Side-chain swaps in a minibinder against ribosomal protein L29

Target, 50S ribosomal protein L29 from Nitrososphaerota (possibly one domain of it): MKKINKLQKQLESVKTELGRLLQFRETSALKKFKRQLEGEKSNILSEIKKSTQTKAEKEKQRQQKRTVANRNRSSKNKRVWNYVKSIQKNYYPKKPLKEIRTSLRKHRQGLDNDVSDVAWRNPSP

Starting binder, 65 residues: PSERELRAQAREIGESLVQAADRAKKTGKSVDPYLRIADEFAKDYPGFESIFRRAMRRIRRIGAA

This is the structural model for those sequences.
Amino acid sequence: MKKINKLQKQLESVKTELGRLLQFRETSALKKFKRQLEGEKSNILSEIKKSTQTKAEKEKQRQQKRTVANRNRSSKNKRVWNYVKSIQKNYYPKKPLKEIRTSLRKHRQGLDNDVSDVAWRNPSP
Amino acid sequence: PSERELRAQAREIGESLVQAADRAKKTGKSVDPYLRIADEFAKDYPGFESIFRRAMRRIRRIGAA
């Protein structure tokens, strides 16, 4: 059973008890008991709100994590291509940018030693 | 209100106090407020004092568990 379902059942129980007490002769003891039950009701409502916000917060955090990952990927791609252009300009002016990028990718994977030490000393993020 | 109605009310109040104490215990809270309230009910409902004393015994048992 989900925690929220348990809290909602407890809330309904407290509401039912409060409703019954409204029918009784008002005394000092009854006022104190109603006040105690009203406090319990408020606490249960607060716990339900926290649990609901926790689920919404987890979904919001999941979406924020996805957005940050997408932004970081895009920013990393820009830095990689700027670096590739720098390598072409400084070291391999006649080599196509795609070939340089592929060599850097293979070098980072340990599959290629064609790229110079300068190129791998400044690894792309 | 008849004596039968008042007795029924006292029994319902006693049961509600025990249930509230049980909920308090299950959430890590003291049962003492309900013991004090039950004692006040015993004073407010002379003639049904035994009902509320029984409720107090049940509440003490819950608190000791």
């Amino acid at each position: 059973m989900k925690k929220i379902n348990k809290l909602q059942k407890q809330l309904e129980s407290v509401k039912t008890e409060l409703g019954r007490l409204l029918q009784f002769r008002e005394t000092s003891a009854l006022k104190k008991f109603k006040r105690q039950l009203e406090g319990e009701k408020s606490n249960i409502l607060s716990e339900i709100k926290k649990s609901t916000q926790t689920k919404a917060e987890k979904e919001k955090q999941r979406q924020q994590k996805r957005t940050v990952a997408n932004r970081n990927r895009s920013s990393k791609n820009k830095r990689v291509w700027n670096y590739v252009k720098s390598i072409q300009k400084n070291y391999y002016p006649k080599k196509p940018l795609k070939e340089i990028r592929t060599s850097l990718r293979k070098h980072r994977q340990g599959l290629d030693n064609d790229v110079s030490d300068v190129a791998w000393r400044n690894p792309s993020p | 209100p008849s004596e039968r109605e008042l007795r029924a009310q006292a029994r319902e109040i006693g049961e509600s106090l025990v249930q509230a104490a049980d909920r308090a215990k299950k959430t890590g809270k003291s049962v003492d407020p309900y013991l004090r309230i039950a004692d006040e009910f015993a004073k407010d409902y002379p003639g049904f004092e035994s009902i509320f004393r029984r409720a107090m015994r049940r509440i003490r048992r819950i608190g000791a568990a």

The site was largely helical, with a hydrophobic patch formed by target A29, L30, F33 and the loop residue F24, bordered by charged residues including E17, K32 and E40. Binder helices 1 and 2 lay across it, and both touched target F33. All structures and binding outcomes here were computer predictions, not measurements. Each swap was made in, and compared with, the best design so far, called the reference.

Trial 1. E40→A shortened a binder helix 2 glutamate that touched target A29 and formed a salt bridge with target K32. The swap was predicted to be neutral for binding and was not kept. Alanine retained only the A29 contact, while binder S16 gained a hydrogen bond to target R20. The salt bridge seemed dispensable, although the new bond may have offset its loss.

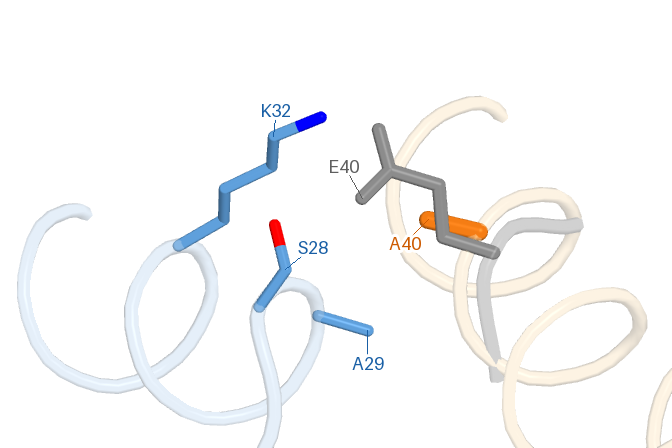
Binder E40→A beside target S28, A29 and K32, with the old side chain in gray, the new one in orange and target residues in blue. These views use one predicted model apiece and draw its polar contacts as dashes; a bond that most other predictions lack is treated as absent in the text.

Trial 2. F41→I replaced a helix 2 ring that rested against target A29, L30 and F33. By prediction, the swap probably impaired binding, and F41 stayed. The variant could not be placed reliably on the target, so its contacts were unknown. A smaller, branched side chain may have covered the hydrophobic patch less fully.

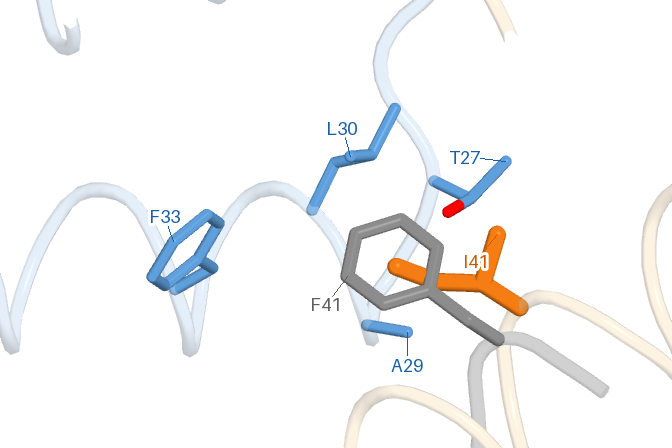
Binder F41→I with target T27, A29, L30 and F33.

Trial 3. R23→Y exchanged a helix 1 arginine that touched target V14 and formed salt bridges with target E17 and E40. Predicted binding deteriorated sharply versus the reference, which was retained. No dependable bound arrangement emerged. The likely cause was the loss of a positive charge between two acidic residues, which neutral tyrosine could not replace.

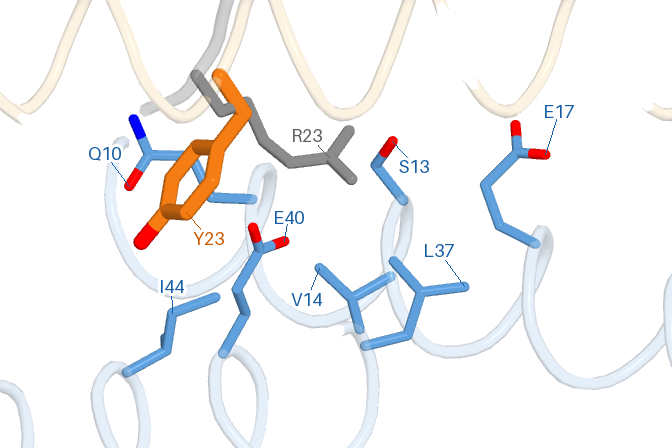
Binder R23→Y with target residues including S13, V14, E17 and E40.

Trial 4. Y34→V altered a helix 2 residue lying against target F33 and Q36. The computed call was no real difference, and Y34 remained. Valine only grazed Q36; binder I37 picked up a contact with that residue, and binder E12 lost its contact with target F24. The ring appeared nonessential, perhaps because I37 partly filled in.

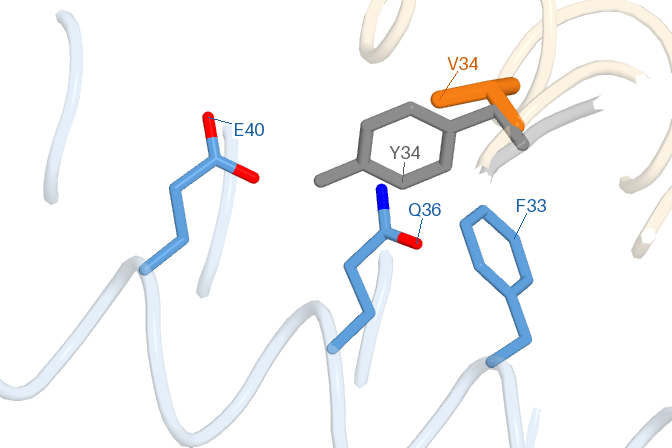
Binder Y34→V near target F33, Q36 and E40.

Trial 5. I13→V trimmed one carbon from a helix 1 side chain in contact with target F24. The binder was now expected to bind less readily, and the swap was dropped. Its position on the target was uncertain. Since valine is also hydrophobic and branched, the result suggested that the extra reach of isoleucine mattered.

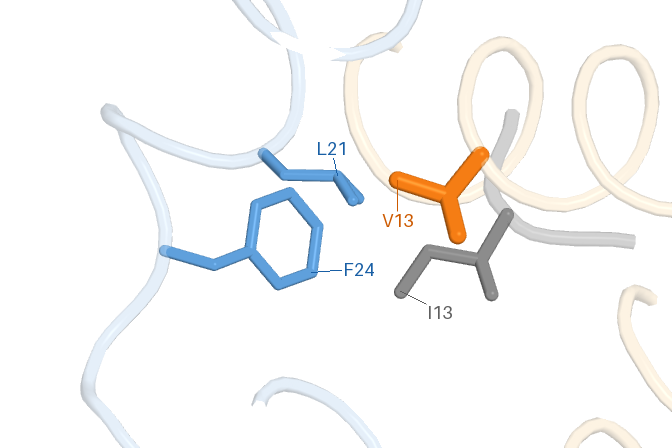
Binder I13→V beside target L21 and F24.

Trial 6. E12→R reversed the charge of another helix 1 residue that leaned on target F24. The modeling suggested looser binding than in the reference, so E12 was retained. No trustworthy contacts could be assigned. Target R20 lay nearby, making repulsion between the two arginines a plausible explanation.

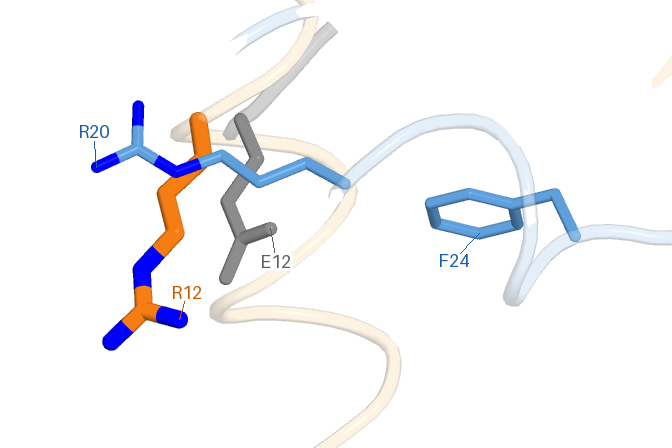
Binder E12→R with target R20 and F24.

Trial 7. I13→E put an acidic side chain in place of the isoleucine next to target F24. The swap was predicted to lose by a wide margin and was discarded. The complex was too uncertain to interpret, but burying a charge against a hydrophobic surface is generally costly. Together with the milder loss for valine, this implied a need for both nonpolar character and sufficient size.

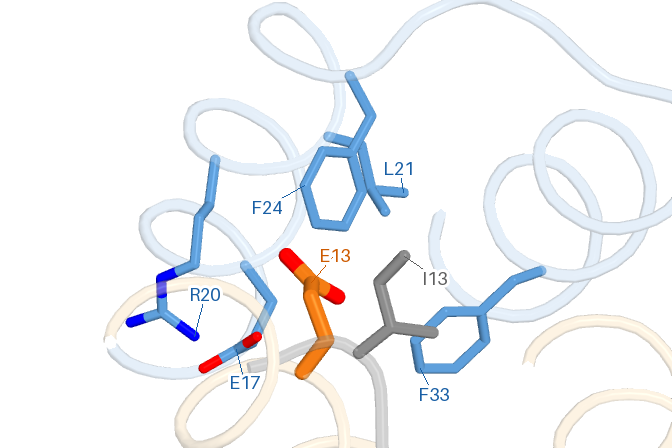
Binder I13→E among target E17, R20, L21, F24 and F33.

Trial 8. T27→N changed a binder helix 1 threonine that had no consistent contact with the target. According to the prediction, the swap probably improved binding, and the variant became the reference. Asparagine formed a hydrogen bond with target Q10. Its amide extends farther than the hydroxyl of threonine, which likely let it reach this polar edge of the site.

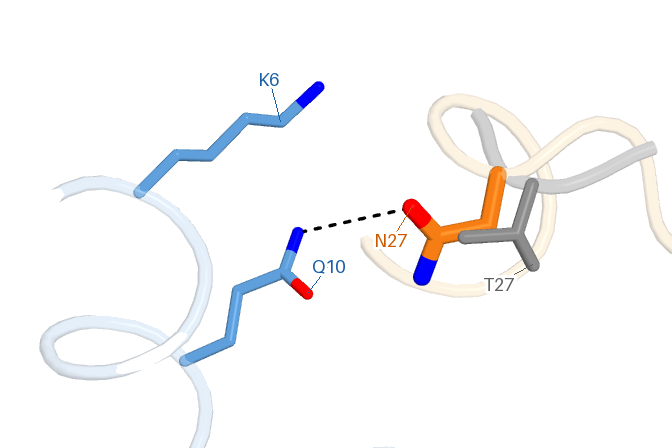
Binder T27→N near target K6 and Q10.

Trial 9. D44→P replaced a helix 2 aspartate that sat against target T27 and hydrogen-bonded to both that residue and the backbone of target A29. Computed binding deteriorated versus the reference, and D44 stayed. Proline made no lasting contact. Binder E40 also lost touch with target A29, and binder F41 with target F33, although binder S16 gained a hydrogen bond to target R20. The missing aspartate bonds, possibly compounded by proline distorting the helix, could account for the decline.

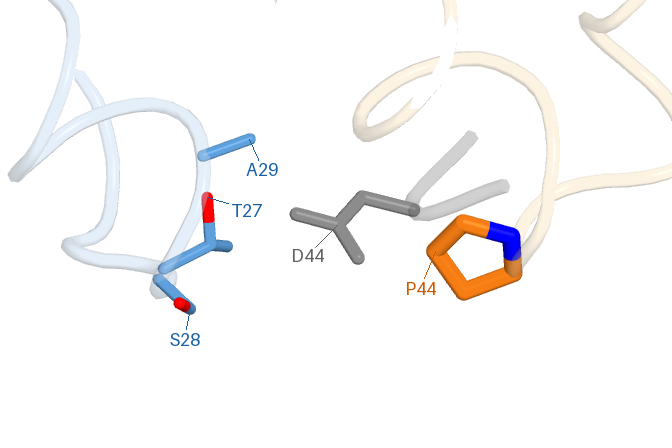
Binder D44→P beside target T27, S28 and A29.

Trial 10. E3→R reversed a charge near the start of helix 1, where the glutamate had no stable partner on the target. The predicted call was better, and R3 joined N27 in the reference. Arginine had no stable partner either, so the contacts did not explain the gain.

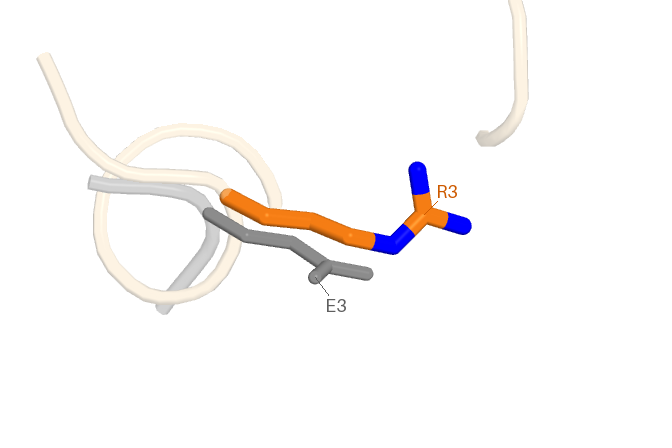
Binder E3→R, with no target residue close enough to be drawn.

Trial 11. N27→Y substituted an aromatic ring for the helix 1 amide bonded to target Q10. The binder was expected to bind about as before, and N27 was kept. Tyrosine lay against Q10 without the hydrogen bond. Elsewhere, binder Y34 gained a hydrogen bond to target E40, binder I37 reached target Q36, and binder R23 lost its packing against target E40. Either kind of contact with Q10 may have sufficed, though these other shifts blurred the comparison.

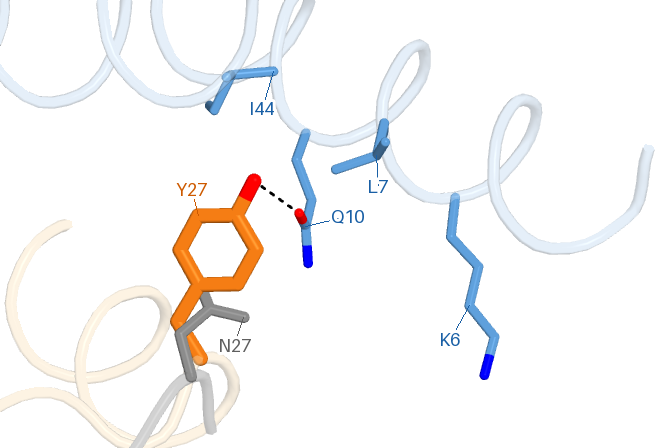
Binder N27→Y with target K6, L7, Q10 and I44.

Trial 12. S16→L enlarged a small, polar helix 1 residue that touched target F33. The modeled complex suggested tighter binding, and L16 was carried into the reference. Leucine contacted both F33 and target E17, while binder Q19 settled against E17 and formed hydrogen bonds to it and to target S13. The larger nonpolar side chain probably filled the space beside F33 more completely, and the neighboring bonds may have added to the gain.

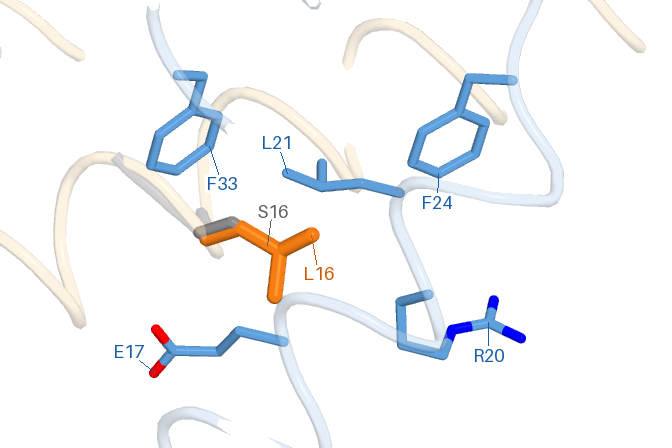
Binder S16→L among target E17, R20, L21, F24 and F33.

Trial 13. Q9→E turned a helix 1 amide resting on target F24 into an acid. The swap was predicted to be neutral, and Q9 remained. Glutamate kept the F24 contact, while binder D44 lost its hydrogen bond to the backbone of target A29. The similar shapes of glutamine and glutamate presumably let either one meet the ring.

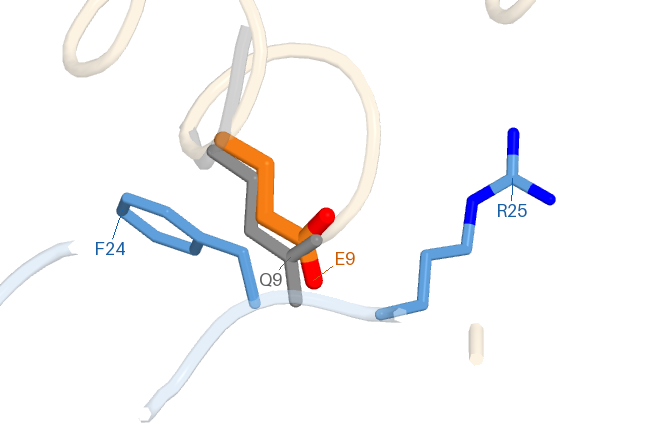
Binder Q9→E beside target F24 and R25.

Trial 14. E40→Y placed a ring at the binder helix 2 position that touched target A29 and paired with target K32. In the prediction, this probably made no difference to binding, and it was not adopted. Tyrosine touched both residues without a salt bridge, and binder I37 gained contact with target Q36. As with alanine, the charge pair appeared optional.

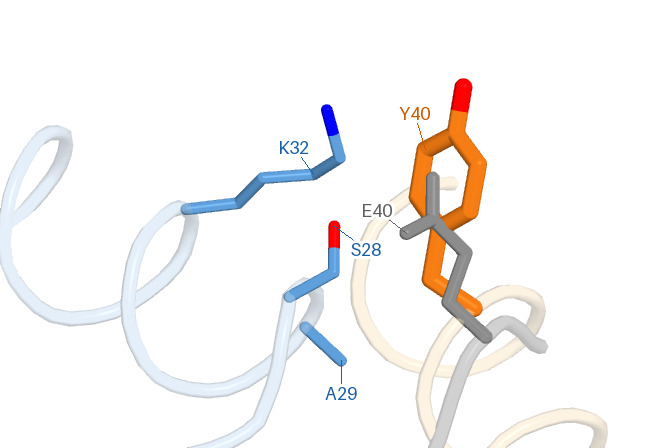
Binder E40→Y near target S28, A29 and K32.

Trial 15. L17→R introduced a charge at a helix 1 leucine that lay against target F33. Modeled binding deteriorated versus the reference, so L17 stayed. Arginine still touched F33, binder I13 gained contact with target L30, and binder P33 traded its packing against target Q36 for a backbone hydrogen bond to it. Because the F33 contact survived, the penalty more likely came from partly burying a charged group.

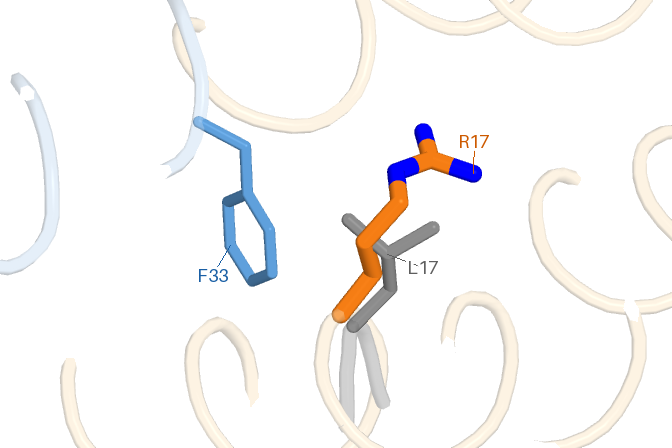
Binder L17→R beside target F33.

Trial 16. Q19→I replaced the helix 1 glutamine that touched target E17 and hydrogen-bonded to it and to target S13. The binder was predicted to bind as readily as before, and the reference was unchanged. Isoleucine only brushed E17. Binder E12 and L16 gained packing against target R20, while binder D44 lost its bond to the backbone of target A29. The glutamine's bonds either contributed little or were balanced by the new packing.

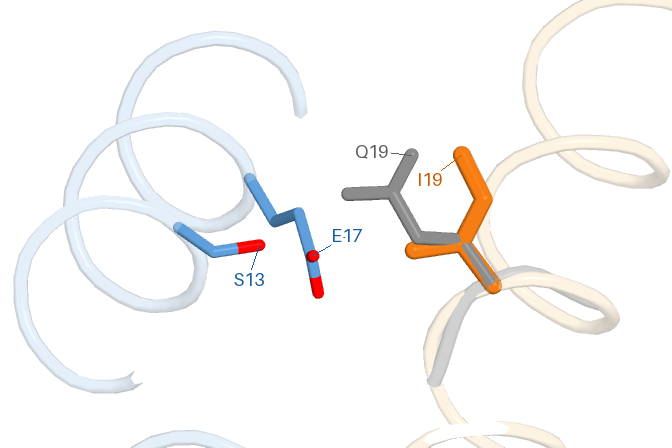
Binder Q19→I with target S13 and E17.

The best design overall came from trial 12 and combined E3→R, S16→L and T27→N. It ranked far above the start in predicted binding, and its interface was modeled with confidence.

Final binder: PSRRELRAQAREIGELLVQAADRAKKNGKSVDPYLRIADEFAKDYPGFESIFRRAMRRIRRIGAA

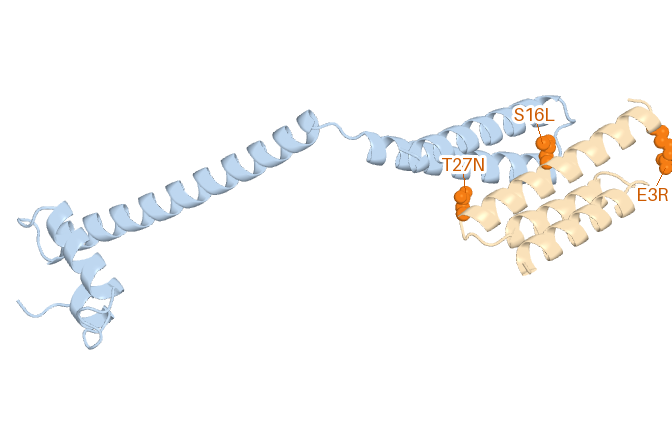
The whole final complex, with the target in pale blue, the binder in pale orange and the side chains that differ from the start as orange spheres.

The predictions favored a hydrophobic center with side chains large enough to cover the target's patch: binder I13 against target F24, binder L16 and L17 against target F33, and binder F41 across target A29, L30 and F33. They disfavored smaller residues at binder positions 13, 16 and 41, as well as arginine at 17 and especially glutamate at 13.

Around that center, they favored matched polar groups. Binder R23 bridged target E17 and E40, and its replacement with tyrosine brought one of the largest predicted losses. Binder E12, which formed a salt bridge with target R20 in the final model, was preferred to arginine. Binder D44, hydrogen-bonded to target T27 and the A29 backbone, was preferred to proline. Binder position 27 did best with a side chain that reached target Q10, whether asparagine or tyrosine, and arginine was favored at position 3 for no reason evident in the contacts.

Binder positions 9, 19, 34 and 40 tolerated the swaps tried, even where a salt bridge or hydrogen bonds disappeared. The predictions therefore left room to vary those positions, while favoring designs that kept the center filled and uncharged, the charges at 12 and 23 complementary to the target, and a hydrogen-bonding side chain at 44.